The target is an HTH gntR-type domain-containing protein from Actinomycetes.

Target sequence: MSIDDSRPIWVQLVETFRINIVSGTWPPSSKIPSVRELALQAGVNPNTIQRALGELDRQGLTEAERAQGRFVTADQHVIDVTRAELALDATRDHITTVTQLGLSLDRAQELLAEQWTDIERTIREGDAQ

Starting antibody Fv, numbered sequentially along each chain: VH: EVQLQQSGTVLARPGASVKMSCEASGYTYGGRVFHWVKQRPGQGLEWIGAINPLKGKASYIQKFKGKAKLTAVTSTTSVYMELSSLTNEDSAVYYCTLWNVLYGLNYWGQGTLVTVSA VL: EIVLTQSPVTLSVTPGDSVSLSCRASRDVDEDLHWFQQTSHESPRLLIKYAKLLDSGIPSRFSGSGSGTDFTLSINSVETEDFGMYFCQQDLEEHETFGGGTKLEIK

Every structure and binding outcome here is a computational prediction, and none comes from an assay.

## Step 1: CDR-H1, H2 and H3

With threonine in place of VH Arg32, glycine in place of VH Leu54 and phenylalanine in place of VH Tyr103, predicted recognition of the target is far poorer. The starting design remains the reference.

VH Arg32 ordinarily forms a salt bridge with target Glu85 and hydrogen bonds with Thr82 and the Gln59 backbone. VH Leu54 rests on target Val81, and VH Tyr103 hydrogen-bonds to Asp89. The variant cannot be placed reliably, so losing these contacts is only a plausible cause.

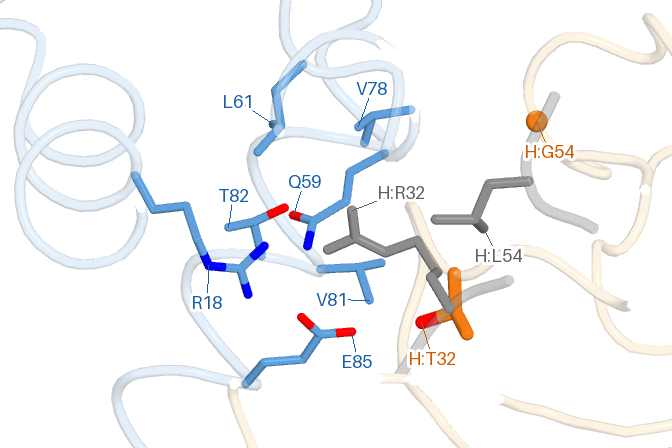
VH Arg32 to threonine and Leu54 to glycine near target Gln59, Val81 and Glu85, with old side chains gray, new ones orange and target residues blue. The close-ups each come from a single predicted structure, whose polar contacts are dashed; the discussion ignores those that don't recur across predictions.

## Step 2: CDR-H1, H2 and L3

This step puts asparagine in place of VH Val33, isoleucine in place of VH Pro53 and tyrosine in place of VL Leu92. Predicted affinity rises, and the variant becomes the reference.

Valine only grazes target Arg58, whereas asparagine's amide hydrogen-bonds to its backbone. That may explain the gain, since the other replacements make little or no contact, but contacts elsewhere shift too.

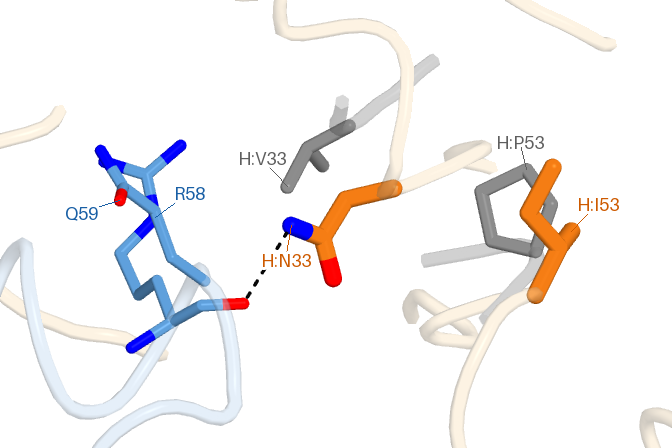
VH Val33 to asparagine and Pro53 to isoleucine, with target Arg58 and Gln59.

## Step 3: CDR-H1, L1 and L3

For leucine in place of VH Asn33, isoleucine in place of VL Val29 and arginine in place of VL Glu96, the computed result is a loss in binding, so the reference stays.

Leucine lies against target Arg58 but cannot keep the hydrogen bond. At VL 96, a salt bridge to Arg58 becomes a meeting of positive charges. Either could hurt, while VL 29 has no lasting contact.

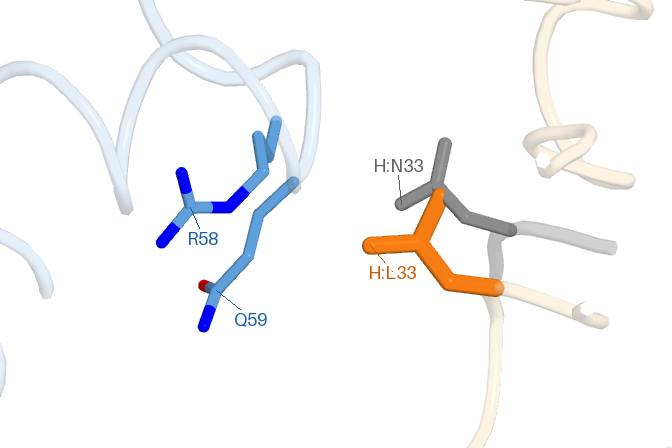
VH Asn33 to leucine, with target Arg58 and Gln59.

## Step 4: CDR-H1, H2 and L1

With leucine in place of VH Thr28, threonine in place of VH Lys55 and glycine in place of VL Asp30, modelled binding is stronger. All three carry forward.

The replaced positions offer no clear explanation. Threonine gives up lysine's hydrogen bond to target Thr73 and most of its packing on Gly60 and Val78, and the other two stay off the target. The benefit may be indirect, as VL Asp32 and Asp91 gain hydrogen bonds to target Trp10 and Arg51, respectively.

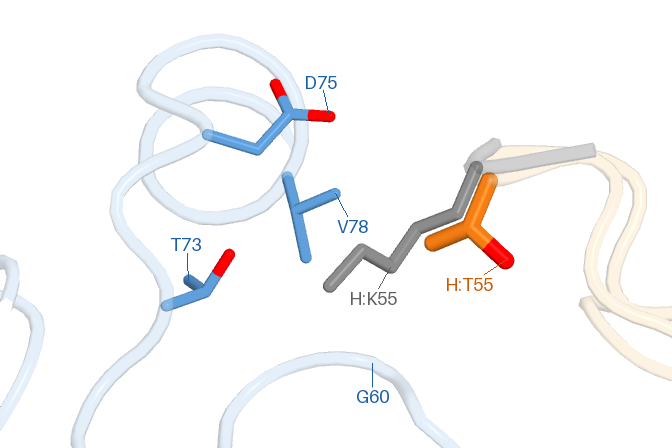
VH Lys55 to threonine, with target Gly60, Thr73 and Val78.

## Step 5: CDR-H1, L1 and L3

With histidine in place of VH Tyr29, glycine in place of VL Asp32 and arginine in place of VL Tyr92, predicted recognition is intact. The reference is unchanged.

Histidine loses tyrosine's hold on target Glu85, Leu88 and Asp89. Glycine drops the bonds to target Trp10 and Arg51, and arginine brings like charge near Arg51. New packing by VH Val101 and Leu102 may compensate.

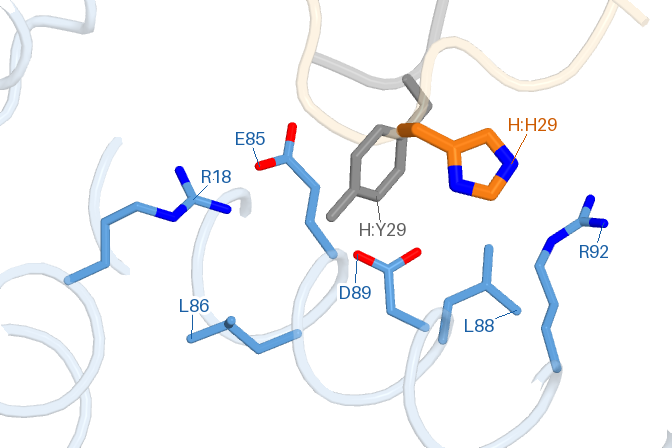
VH Tyr29 to histidine, with target Glu85, Leu88, Asp89 and Arg92.

## Step 6: CDR-H1, L1 and L2

Here we have tyrosine in place of VH Arg32, asparagine in place of VL Asp32 and serine in place of VL Tyr50. Predicted affinity falls sharply, and the variant is dropped.

No dependable binding geometry emerges. The replacements remove the charges that pair with target Glu85 and Arg51, plus the ring against Pro8. Step 5 tolerates losing VL Asp32, so suspicion falls more on the other two.

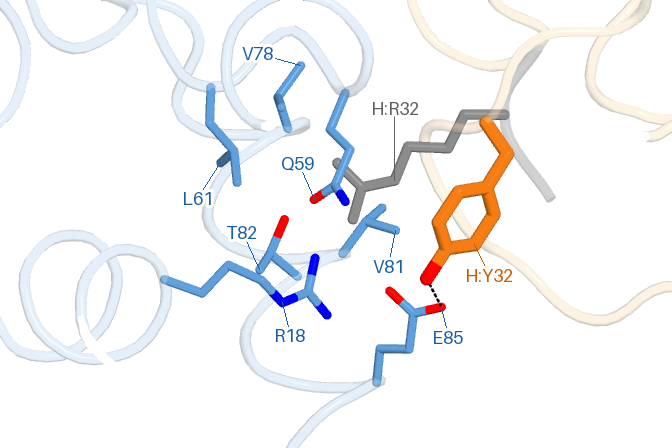
VH Arg32 to tyrosine, with target Gln59, Thr82 and Glu85.

## Step 7: CDR-H2, H3 and L3

For glutamine in place of VH Thr55, arginine in place of VH Tyr103 and alanine in place of VL Tyr92, computed binding is on a par with the reference, which stays.

VH 103 trades hydrogen bonds to target Arg18 and Gln59 for a salt bridge with Asp89. Glutamine adds packing on target Val78, while alanine loses most of it on Arg51. These effects may cancel.

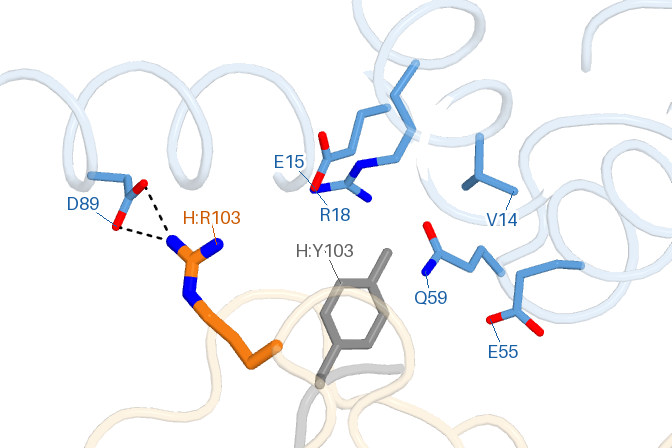
VH Tyr103 to arginine, with target Arg18, Gln59 and Asp89.

## Step 8: CDR-H1 and H2

With arginine in place of VH Tyr27, phenylalanine in place of VH Leu54 and tyrosine in place of VH Thr55, modelled binding is much weaker. None is kept.

In the reference, VH Tyr27 covers target Leu88 and VH Leu54 meets Val81. Charge may suit the first spot poorly, and two adjacent rings may crowd the second, but the variant's position is too uncertain to tell.

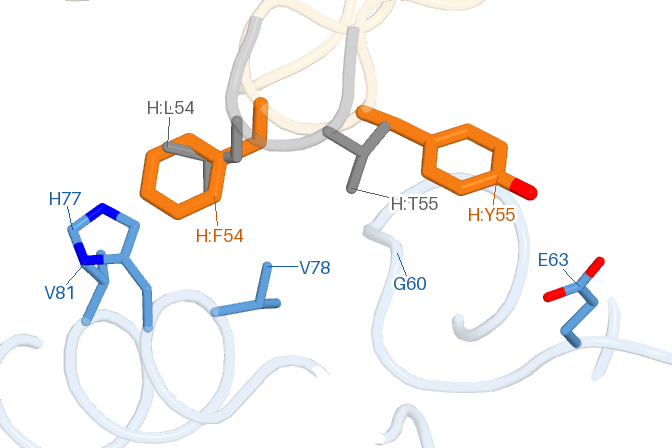
VH Leu54 to phenylalanine and Thr55 to tyrosine, with target Gly60, Val78 and Val81.

## Step 9: CDR-H1, H2 and L3

With arginine in place of VH Tyr29, phenylalanine in place of VH Thr55 and aspartate in place of VL Tyr92, predicted recognition is far poorer. The reference stands.

Arginine leaves tyrosine's site to pair with target Asp93, and aspartate scarcely reaches Arg51. Phenylalanine settles against target Gln59 and Gly60, while VH Arg32 loses its contacts with Gln59. That disturbance may outweigh the new salt bridge.

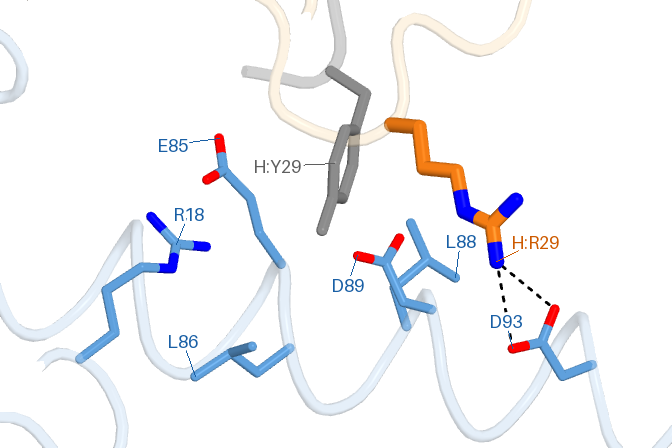
VH Tyr29 to arginine, with target Glu85, Asp89 and Asp93.

## Step 10: CDR-H3 and L3

This step has phenylalanine in place of VH Tyr103, tryptophan in place of VL Tyr92 and asparagine in place of VL Glu94. Predicted affinity is flat, so the reference stays.

Phenylalanine packs against target Arg18 and Gln59 without tyrosine's hydrogen bonds, tryptophan keeps the contact with Arg51, and asparagine gains a hydrogen bond to Arg58. The VH Tyr103 hydroxyl seems dispensable here, which points to the other replacements in step 1.

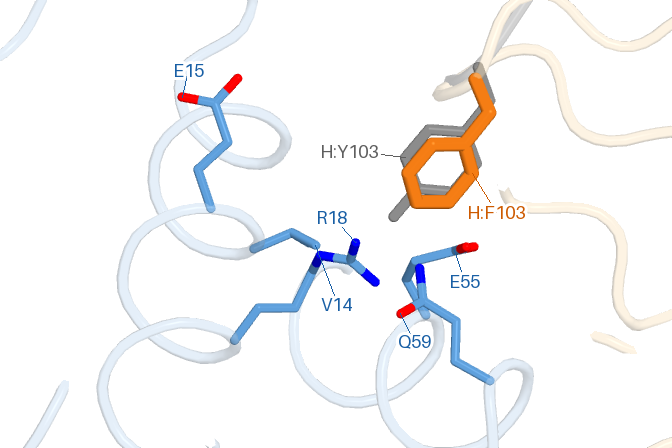
VH Tyr103 to phenylalanine, with target Arg18 and Gln59.

## Step 11: CDR-H1 and L1

For threonine in place of VH Tyr29, lysine in place of VH Arg32 and glycine in place of VL Asp32, the computed result is a large loss in binding. All are discarded.

Lysine keeps the salt bridge to target Glu85 but loses the hydrogen bonds to Gln59 and Thr82. Threonine and glycine hardly reach the target. Step 5 absorbs similar losses at those two positions, suggesting that VH 32 needs arginine's branched hydrogen-bonding group as well as its charge.

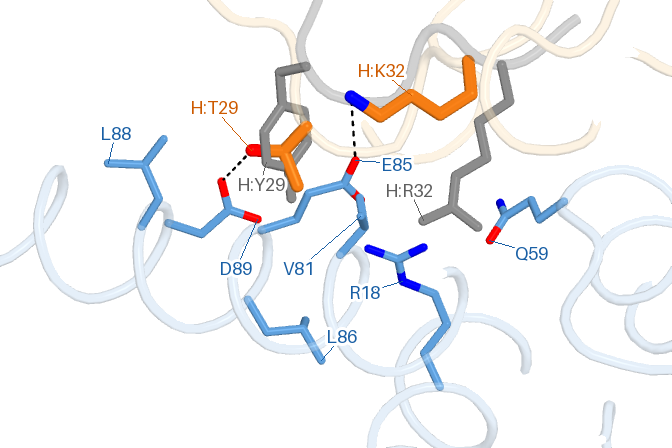
VH Arg32 to lysine and Tyr29 to threonine, with target Gln59, Glu85 and Asp89.

## Step 12: CDR-H2, H3 and L2

With isoleucine in place of VH Leu54, arginine in place of VH Tyr103 and isoleucine in place of VL Leu53, modelled binding is stronger. This becomes the reference.

VH Ile54 meets target Val78 as well as Val81, VH Arg103 pairs with Asp89, and VL Ile53 has no lasting contact. VH Tyr27 and Tyr29 also gain hydrogen bonds to target Asp89 and Glu15, respectively. The same arginine appears in step 7 without a net gain, so it cannot take sole credit.

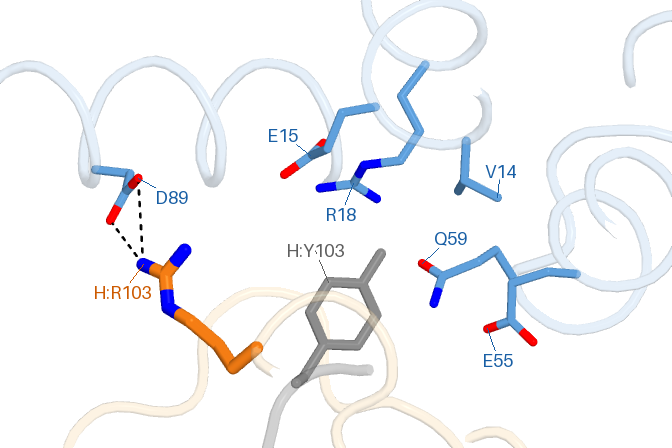
VH Tyr103 to arginine, with target Glu15, Arg18 and Asp89.

## Step 13: CDR-H1, H3 and L1

With serine in place of VH Tyr27, tyrosine in place of VH Arg103 and glycine in place of VL Asp32, predicted recognition is poorer. The reference holds.

Serine loses the ring's contacts with target Leu88, Asp89 and Arg92. Tyrosine returns to target Arg18 and Gln59, but the salt bridges to Asp89 and Arg51 are gone. The cost may be shared among these losses.

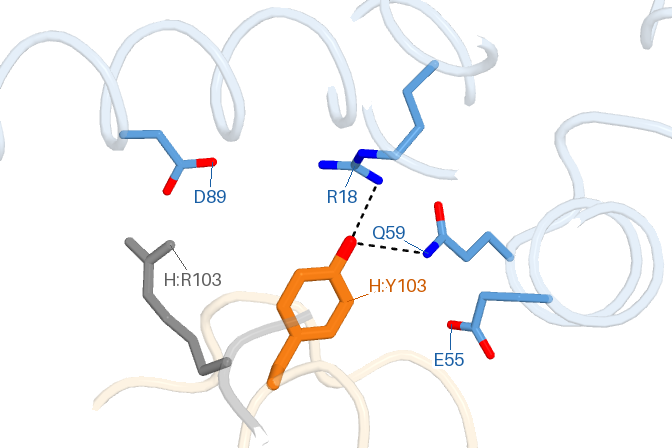
VH Arg103 to tyrosine, with target Arg18, Gln59 and Asp89.

## Step 14: CDR-H1, L1 and L3

Next come isoleucine in place of VH Asn33, serine in place of VL Asp32 and glutamate in place of VL Tyr92. Predicted affinity goes down, and none carries forward.

Glutamate takes over the salt bridge to target Arg51 that serine gives up. Isoleucine, like leucine in step 3, loses the hydrogen bond to the Arg58 backbone, which supports a preference for asparagine without isolating it.

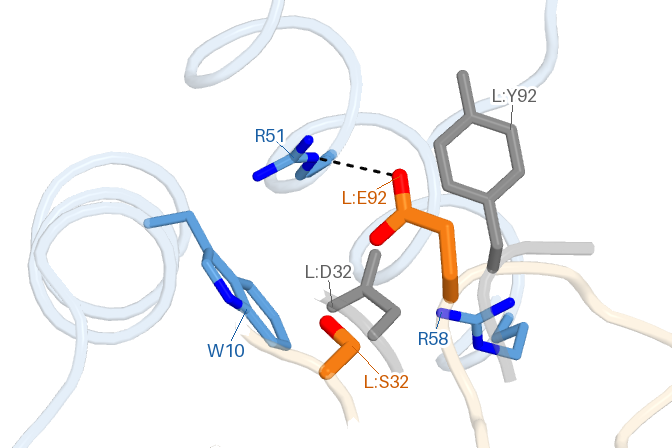
VL Asp32 to serine and Tyr92 to glutamate, with target Trp10, Arg51 and Arg58.

## Step 15: CDR-L1, L2 and L3

For asparagine in place of VL Asp32 and phenylalanine in place of both VL Tyr50 and VL Tyr92, computed binding falls short of the reference, which is retained.

Asparagine hydrogen-bonds to target Trp10 but cannot form the Arg51 salt bridge. VL Phe50 still covers target Pro8 and Trp10, while VL 92 swaps a backbone hydrogen bond with Arg58 for packing on Arg51. The lost polar contacts may matter, though step 5 tolerates losing that salt bridge.

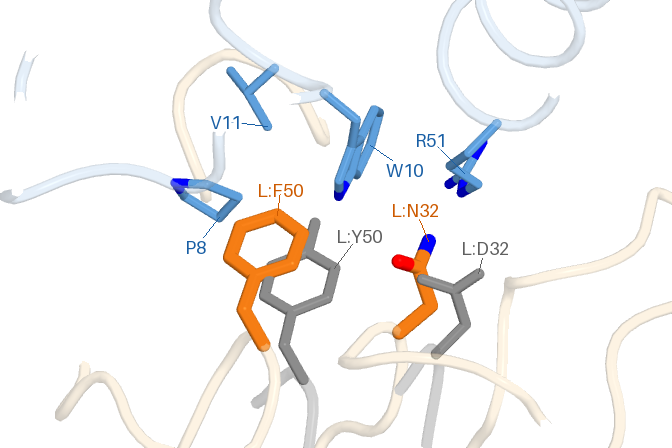
VL Tyr50 to phenylalanine and Asp32 to asparagine, with target Pro8, Trp10 and Arg51.

## Step 16: CDR-H1, H2 and H3

With alanine in place of VH Gly30, lysine in place of VH Thr55 and valine in place of VH Leu102, modelled binding is much weaker. The reference stays.

Alanine loses glycine's backbone hydrogen bond to target Gln59, perhaps because its methyl group shifts the loop. The shorter valine no longer reaches target Val14. Lysine regains packing on target Gly60 and Val78, apparently too little to compensate.

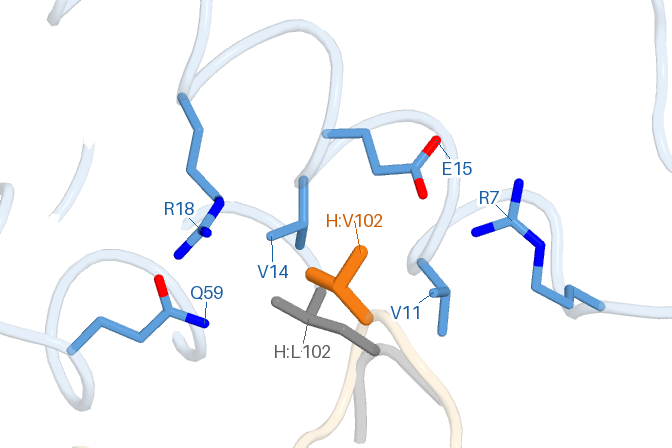
VH Leu102 to valine, with target Arg7, Val14, Glu15 and Arg18.

## Step 17: CDR-H1, H3 and L3

With methionine in place of VH Tyr27, threonine in place of VH Arg103 and tyrosine in place of VL Asp91, predicted recognition is poorer. These are not kept.

Methionine only brushes target Arg92, and threonine loses the Asp89 salt bridge. Tyrosine lies against target Arg58 but gives up aspartate's bonds to Arg51. The new packing probably cannot replace two charge pairs and a well-seated ring.

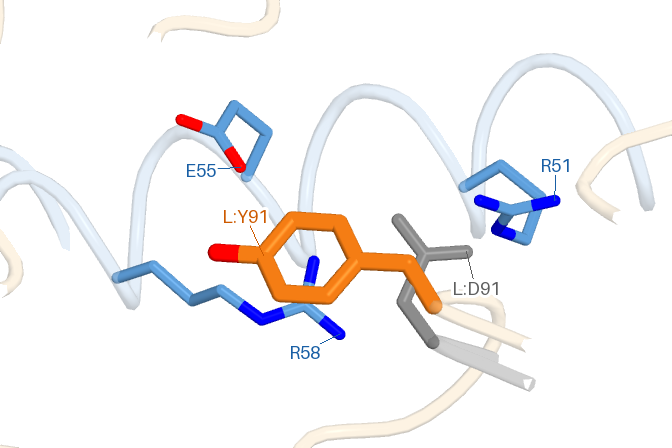
VL Asp91 to tyrosine, with target Arg51, Glu55 and Arg58.

## What the predictions favor

The best design comes from step 12 and is predicted to bind far better than the start, with a confidently modelled interface. It carries VH Leu28, Asn33, Ile53, Ile54, Thr55 and Arg103, plus VL Gly30, Ile53 and Tyr92.

Final sequence: VH: EVQLQQSGTVLARPGASVKMSCEASGYLYGGRNFHWVKQRPGQGLEWIGAINIITGKASYIQKFKGKAKLTAVTSTTSVYMELSSLTNEDSAVYYCTLWNVLRGLNYWGQGTLVTVSA VL: EIVLTQSPVTLSVTPGDSVSLSCRASRDVGEDLHWFQQTSHESPRLLIKYAKILDSGIPSRFSGSGSGTDFTLSINSVETEDFGMYFCQQDYEEHETFGGGTKLEIK

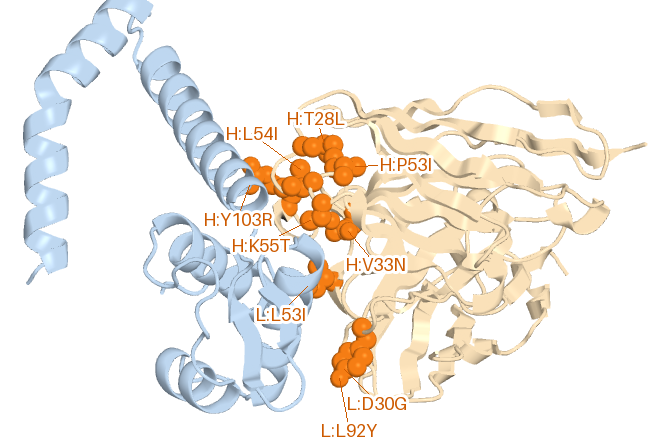
The final complex, with the target pale blue, the binder pale orange and side chains that differ from the start as orange spheres.

Since every step combines replacements, preferences at single positions are inferences. On the target's acidic helix, the predictions favor arginine at VH 32 for Glu85, Thr82 and Gln59, with tyrosines at VH 27 and 29 alongside. VH Arg103 suits target Asp89, although aromatic residues are tolerated there. Around target Arg51 and Arg58, they favor acidic residues at VL 91, 96 and, less firmly, 32, plus asparagine at VH 33 for the Arg58 backbone.

For packing, they favor isoleucine at VH 54 against target Val78 and Val81, VH Val101 against Trp10 and Val11, and VH Leu102 against Val14. An aromatic ring at VL 50 suits target Pro8 and Trp10.

The changes to avoid are those that accompany predicted losses: replacing VH Arg32 even with lysine, putting rings at VH 54 or 55, enlarging VH Gly30, shortening VH Leu102, making VH 33 hydrophobic, and placing positive charge at VL 96 beside target Arg58.